Side-chain substitutions in a nanobody against coenzyme PQQ synthesis protein D

The starting design is a 116-residue nanobody (VHH), modelled against the helices and neighboring strands of coenzyme PQQ synthesis protein D from Alphaproteobacteria. Every structure and every verdict on binding here comes from computation, and none from experiment.

Target sequence: MLSTDIPCLPRGVRLHHDRIRNAWVLLAPERAITLDAVGHAILNEVDGARSFGEITSVLADRYDAPQDQIQKDSAGFLDALRSRRFLDVSE

Starting design: QLQLVESGGGLVQAGGSLRLSCTASGSTSSMGWFRQGPGKEREFVAYIRIEYGTKYYADSVKGRFTISRDNAKNTLYLQMNSLKSEDTAVYYCAAVTSGIDSDTVWGKGTRVTVSS

Structure prediction before any mutation:
Amino acid sequence: MLSTDIPCLPRGVRLHHDRIRNAWVLLAPERAITLDAVGHAILNEVDGARSFGEITSVLADRYDAPQDQIQKDSAGFLDALRSRRFLDVSE
Amino acid sequence: QLQLVESGGGLVQAGGSLRLSCTASGSTSSMGWFRQGPGKEREFVAYIRIEYGTKYYADSVKGRFTISRDNAKNTLYLQMNSLKSEDTAVYYCAAVTSGIDSDTVWGKGTRVTVSS
């Protein structure tokens, strides 16, 4: 994940709040990933328009976290989703 | 199955401090604290992602609360300083299990009451 990459959710992939389990999930047609609070916060900023650099800057300010740690954490999370086809990335 | 056991809740005066603990029975990829005040939705408090140790705090607790983890004891802590009446809530430990079939696990909660 590069700072200029633009992540987006593929068609049919959505955030969903499972109120029974009190958890956010990333839903696809035949599979789902349970999200922790940070994974949910990252994906809330994914809109198909903002770059990875813009997203991590917002998250670093919001959570008062070191920029380099936010970038590593977010890149690892988003790259894992990309490899599982829960995320598309353009440049 | 992963189990989370919280402790450390109680009654404390405003301006005081309290330390919450949460011990996990197994492996987790991340752990954190949420709270639910009277008549409110459950809200995020603080979180730690274990791989890089990144700590995340809600705006309402920044500078007052500190999240930490003892890897050897598989225990998560929340040090709460400068407590306010609005911090009164049931505090829940939460964790996400590792792997493809990851799941969110919640503790039963520990009650914190901040008196004025």

Residues are numbered sequentially along each chain, with no antibody numbering scheme. Binder Arg49 pairs with target Asp36 and Asp73, while binder Phe34, Phe44, Tyr47 and Tyr56 cover a patch around target Ala37, Val38 and Tyr63. The binder stretch from Ser102 to Trp106 meets target Arg21, Asn22, Ala23 and Thr34. Each candidate is made from the current lead and compared with it, beginning with this design.

1. What does R49N do, given that binder Arg49 forms salt bridges with target Asp36 and Asp73 and rests against Val38? The candidate comes out far behind in the prediction. No reliable pose emerges, so its contacts are unknown. A short, neutral asparagine probably cannot span the two carboxylates or balance their charge.

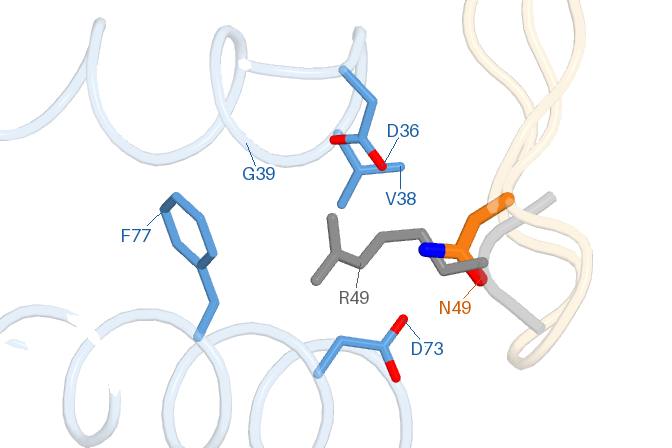
R49N is shown with the old side chain gray, the new one orange, and target Asp36, Val38, Asp73 and Phe77 blue. These views use one predicted model apiece and draw its polar contacts as dashes; the text counts only contacts that most of the models share.

2. Binder Thr54 lies against target Asp73, so how does T54I fare? Predicted affinity is lower, and the binder cannot be placed with confidence. Isoleucine keeps threonine's branching but adds bulk and lacks the hydroxyl, which likely makes it a poorer neighbor for a carboxylate.

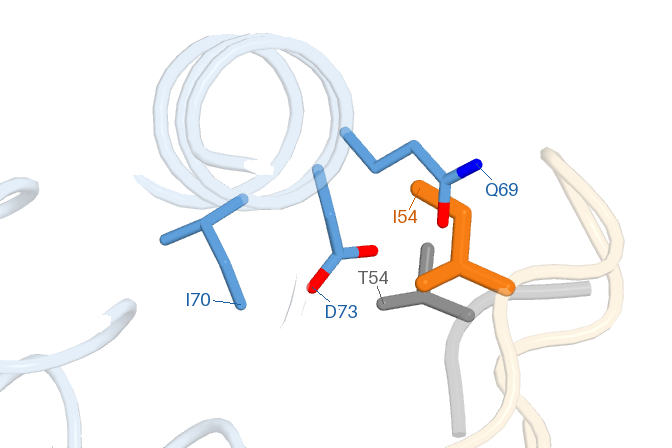
T54I is shown beside target Gln69, Ile70 and Asp73.

3. What follows from D103Y, where binder Asp103 has a salt bridge with target Arg21? The candidate comes out far ahead in the prediction and becomes the current lead. Tyr103 only grazes target Thr34, while binder Tyr57 gains a backbone-to-backbone hydrogen bond with target Tyr63. The binder may seat better overall, but the local contacts do not explain so large a gain.

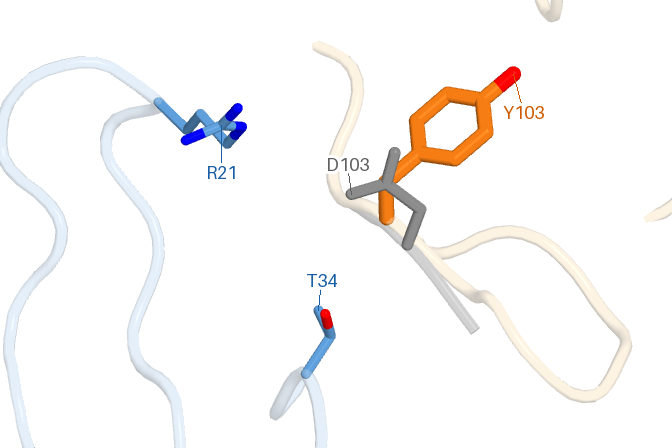
D103Y is shown with target Arg21 and Thr34.

4. Binder Tyr47 covers target Asp36, Ala37 and Val38; what happens with Y47N? The substitution is predicted to be strongly deleterious. Asn47 reaches only Val38, and the pose shifts. Binder Tyr52, Lys62 and Ile100 find new contacts, but binder Ser30, Phe34 and Phe44 no longer pack against target Asp36, Ala37 and Tyr63, respectively. The ring probably fills space that keeps its neighbors seated.

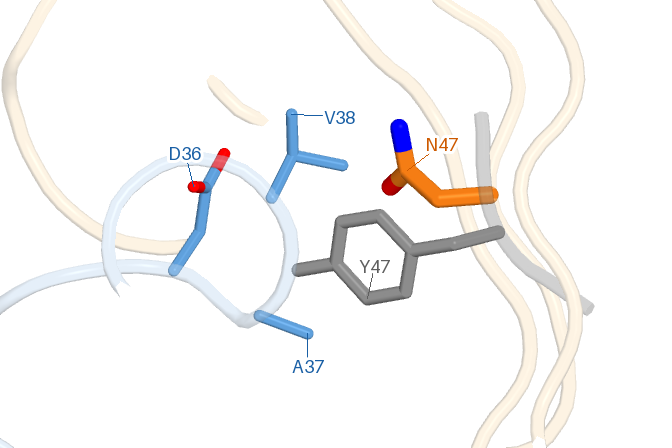
Y47N is shown near target Asp36, Ala37 and Val38.

5. How does Y103T compare, when binder Tyr103 only brushes target Thr34? Predicted affinity is much lower. Thr103 makes the same faint contact, so the contacts leave the difference unexplained. One possibility is that a small, branched side chain supports the loop's shape less well than a large ring.

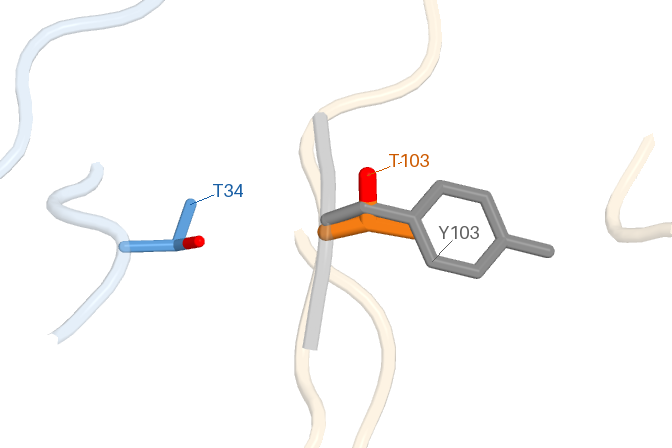
Y103T is shown next to target Thr34.

6. Binder Gly99 has no consistent contact with the target, so what does G99I do? It is predicted to be beneficial, and the current lead becomes D103Y+G99I. Binder Ile99 and Ile100 both settle against target Phe77, and binder Tyr103 now rests on target Arg21 and Thr34. Binder Ser30 and Thr104 lose their packing against target Asp36 and Ala23, respectively, but burying the nonpolar Phe77 ring plausibly outweighs that.

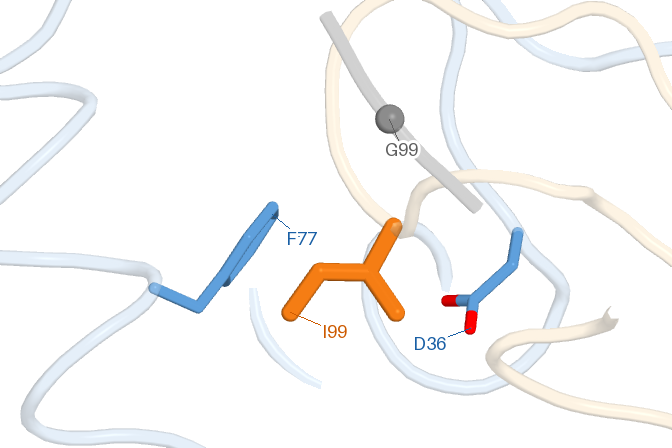
G99I is shown with target Asp36 and Phe77, the old binder laid onto the new pose.

7. With binder Tyr103 now lying against target Arg21 and Thr34, what is the effect of Y103Q? This candidate comes out behind in the prediction. Gln103 scarcely reaches Thr34, and hydrogen bonds vanish between binder Ser102 and target Thr34 and between binder Trp106 and target Asn22. A flexible amide seems to steady this edge less well than a broad ring.

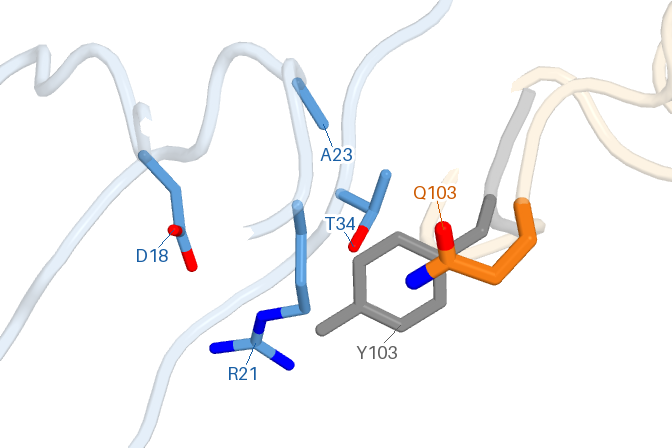
Y103Q is shown among target Asp18, Arg21, Ala23 and Thr34.

8. What about Y103H, which puts a different ring where binder Tyr103 meets target Arg21 and Thr34? Predicted affinity is lower. His103 just skims Thr34, and the same hydrogen bonds are lost as with glutamine. Aromatic character alone appears insufficient, perhaps because histidine is smaller and more polar than tyrosine.

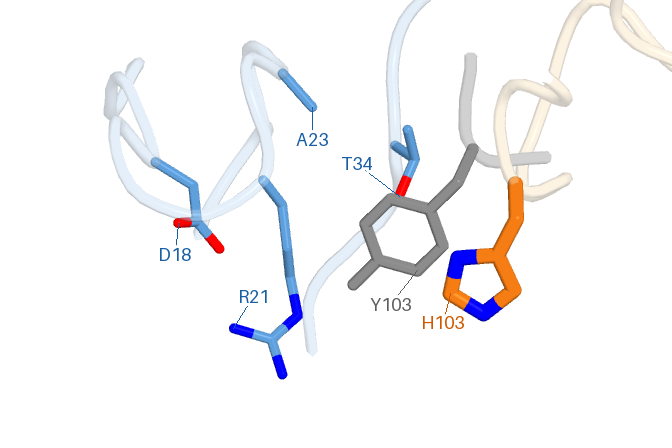
Y103H is shown with target Asp18, Arg21, Ala23 and Thr34.

9. Binder Asp101 makes glancing contact with target Ala32, Ile33, Thr34 and Arg84; how does D101G turn out? It falls far behind in the prediction. Gly101 stays in faint contact with Ile33 and Thr34. Binder Tyr47 gains a hydrogen bond to target Asp36, but binder Trp106 loses both its hydrogen bond and its packing with target Asn22. Glycine allows more backbone conformations and may loosen the loop.

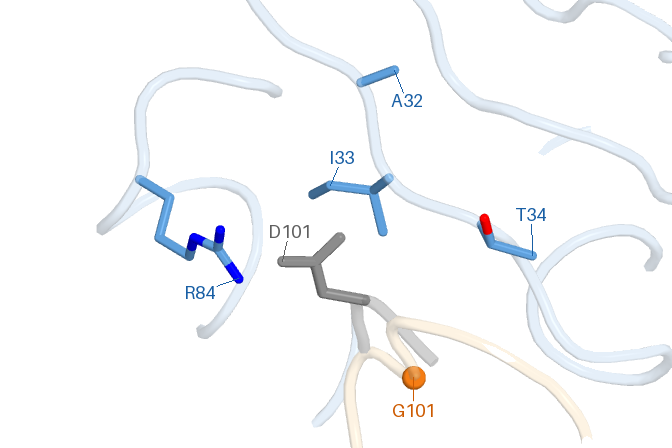
D101G is shown alongside target Ala32, Ile33, Thr34 and Arg84.

10. What does S30K bring, where binder Ser30 donates a hydrogen bond to target Asp36? The change is predicted to be highly deleterious, and the model settles on no dependable pose. Although lysine can pair with aspartate, its long side chain may not fit where serine does. Opposite charges help only when the geometry allows.

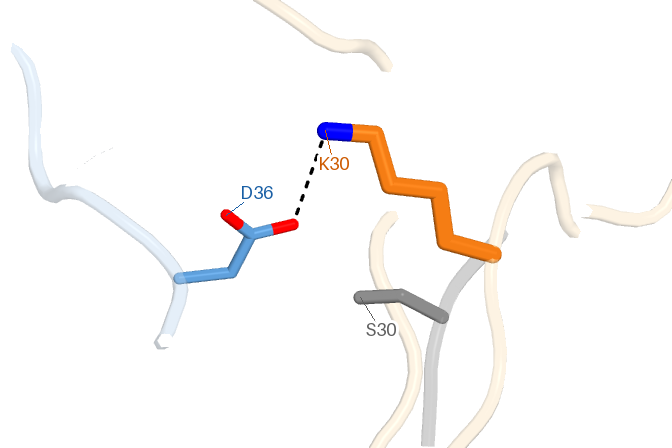
S30K is shown beside target Asp36.

11. How does Y103K fare in place of the binder tyrosine that rests on target Arg21 and Thr34? It comes out behind in the prediction. Lys103 brings a positive charge close to that of Arg21. Binder Asp101 gains a hydrogen bond to the target Thr34 backbone, but the bonds lost with glutamine and histidine disappear here too. Losing the tyrosine ring is the likely common cause, possibly compounded here by repulsion.

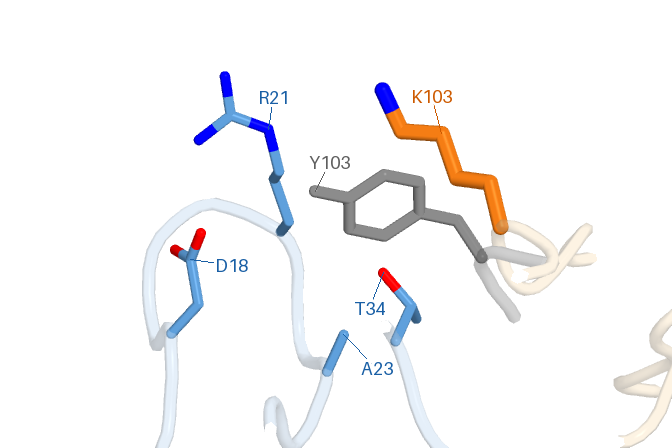
Y103K is shown near target Asp18, Arg21, Ala23 and Thr34.

12. In the current lead, binder Thr54 touches target Gln69 and hydrogen-bonds to Asp73, so what happens with T54N? Predicted affinity is far lower, and the binder's placement is uncertain. Since both a polar and a nonpolar replacement fall behind, the site probably suits threonine's combination of compact shape and hydroxyl group.

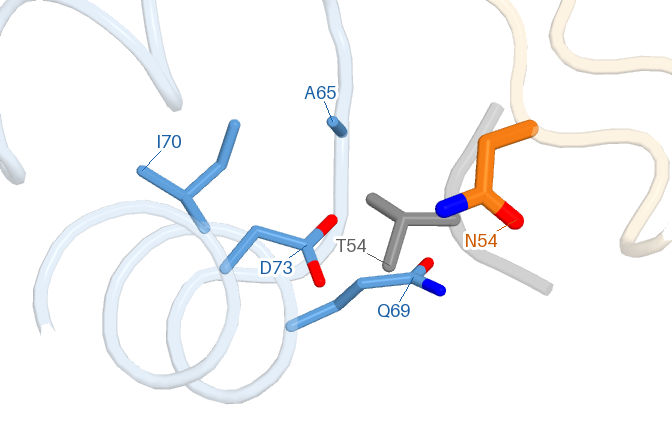
T54N is shown with target Ala65, Gln69, Ile70 and Asp73.

13. What is the effect of Y52N, given that binder Tyr52 leans on target Lys72 and Asp73? The substitution is predicted to be strongly deleterious. There is no trustworthy pose to inspect. A tyrosine ring can lie along the hydrocarbon part of a lysine, and asparagine presumably offers too little surface to do the same on this helix.

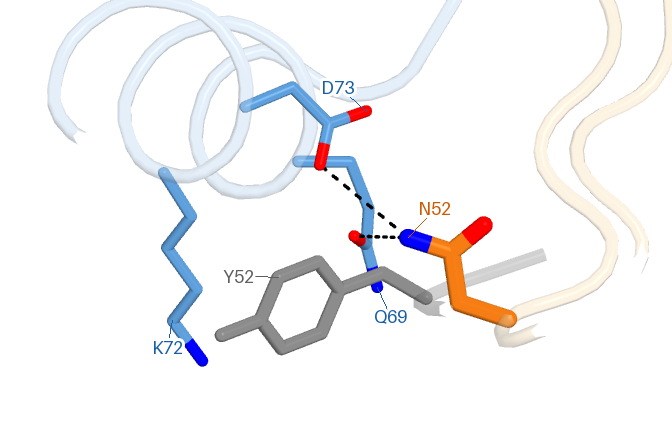
Y52N is shown next to target Gln69, Lys72 and Asp73.

14. Binder Tyr47 sits across target Asp36, Ala37 and Val38; how does Y47H compare? The candidate comes out far behind in the prediction. His47 hydrogen-bonds to Asp36 and still touches Val38, but binder Phe34 parts from target Ala37, and binder Phe44 and Tyr57 lose their contacts with target Tyr63. As with asparagine, a smaller side chain seems to unsettle the surrounding aromatic cluster.

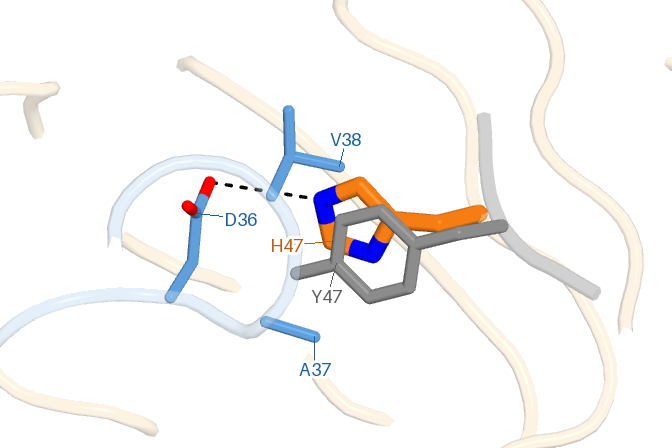
Y47H is shown with target Asp36, Ala37 and Val38.

15. What does Y56T do, where binder Tyr56 nestles against target Val38, Tyr63 and Ile70 and hydrogen-bonds to Asp73? Predicted affinity is much lower, and no convincing pose is found. Threonine keeps a hydroxyl but is probably too short to fill the nonpolar patch or reach the carboxylate.

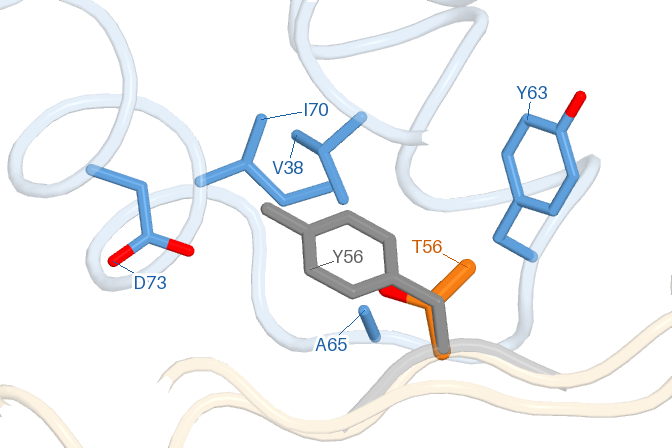
Y56T is shown with target Val38, Tyr63, Ile70 and Asp73, the variant laid onto the earlier design's pose.

16. Binder Thr104 lightly touches target Leu35, so what comes of T104M? It is predicted to be about neutral, and the current lead keeps threonine. Met104 reaches target Asp36 and Ala37, while binder Trp106 loses its hydrogen bond to the target Asn22 backbone. The gain and loss may roughly cancel.

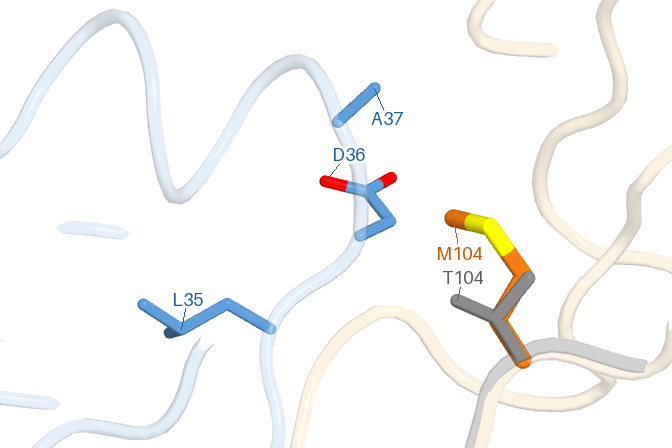
T104M is shown beside target Leu35, Asp36 and Ala37.

17. How does I50G fare, when binder Ile50 makes no lasting contact with the target? Predicted affinity is higher, and this candidate becomes the current lead. Gly50 merely grazes target Asp73, but nearby contacts change. Binder Phe44 meets target Val38, binder Tyr47 hydrogen-bonds to target Asp36, and binder Arg49 reaches target Phe77. In exchange, binder Ser30, Tyr47 and Tyr52 give up contacts with target Asp36, Ala37 and Asp73, respectively. Removing the side chain may let its neighbors settle more favorably.

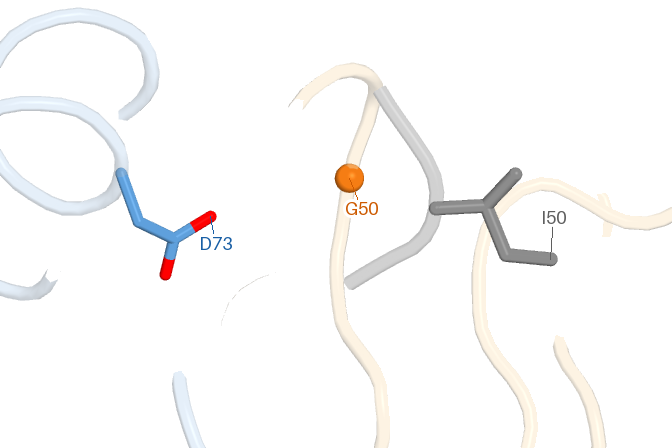
I50G is shown with target Asp73, the old binder laid onto the new pose.

The best design in the series is I50G+G99I+D103Y. It comes out far ahead of the starting design in the prediction, and its interface is modelled with confidence.

Final design: QLQLVESGGGLVQAGGSLRLSCTASGSTSSMGWFRQGPGKEREFVAYIRGEYGTKYYADSVKGRFTISRDNAKNTLYLQMNSLKSEDTAVYYCAAVTSIIDSYTVWGKGTRVTVSS

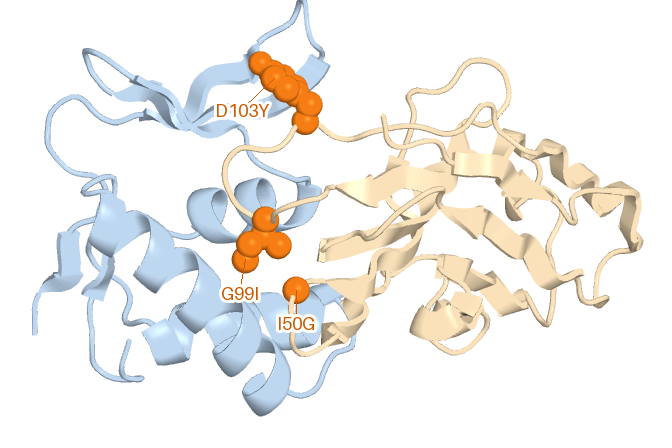
The whole final complex is shown with the target pale blue, the binder pale orange and the side chains that differ from the start as orange spheres.

For this target, the predictions favor a positive charge surrounded by aromatic rings. Binder Arg49 bridges target Asp36 and Asp73. Around it, binder Tyr47 covers target Asp36 and Val38, binder Tyr52 rests on target Lys72, and binder Tyr56 fills the patch at target Val38, Tyr63 and Ile70 while bonding to Asp73. Binder position 54 does best with compact, hydroxyl-bearing threonine.

In the binder's long loop, the predictions favor nonpolar bulk at 99, where isoleucine joins Ile100 against target Phe77. Tyrosine leads every alternative tried at 103, and in the final model it lies against target Arg21, Ala23 and Thr34 and hydrogen-bonds to Arg21. Binder Asp101, which ends up bonded to the target Thr34 backbone, is preferred over glycine, whereas at 50 glycine is preferred over isoleucine. Position 104 accepts either threonine or methionine.

The predictions argue against shrinking the interface tyrosines, trading Arg49 for a short neutral residue, enlarging Thr54, or placing lysine at binder position 30 or 103. They also suggest judging a substitution by the whole interface, since an added hydrogen bond may not repay the packing lost around it.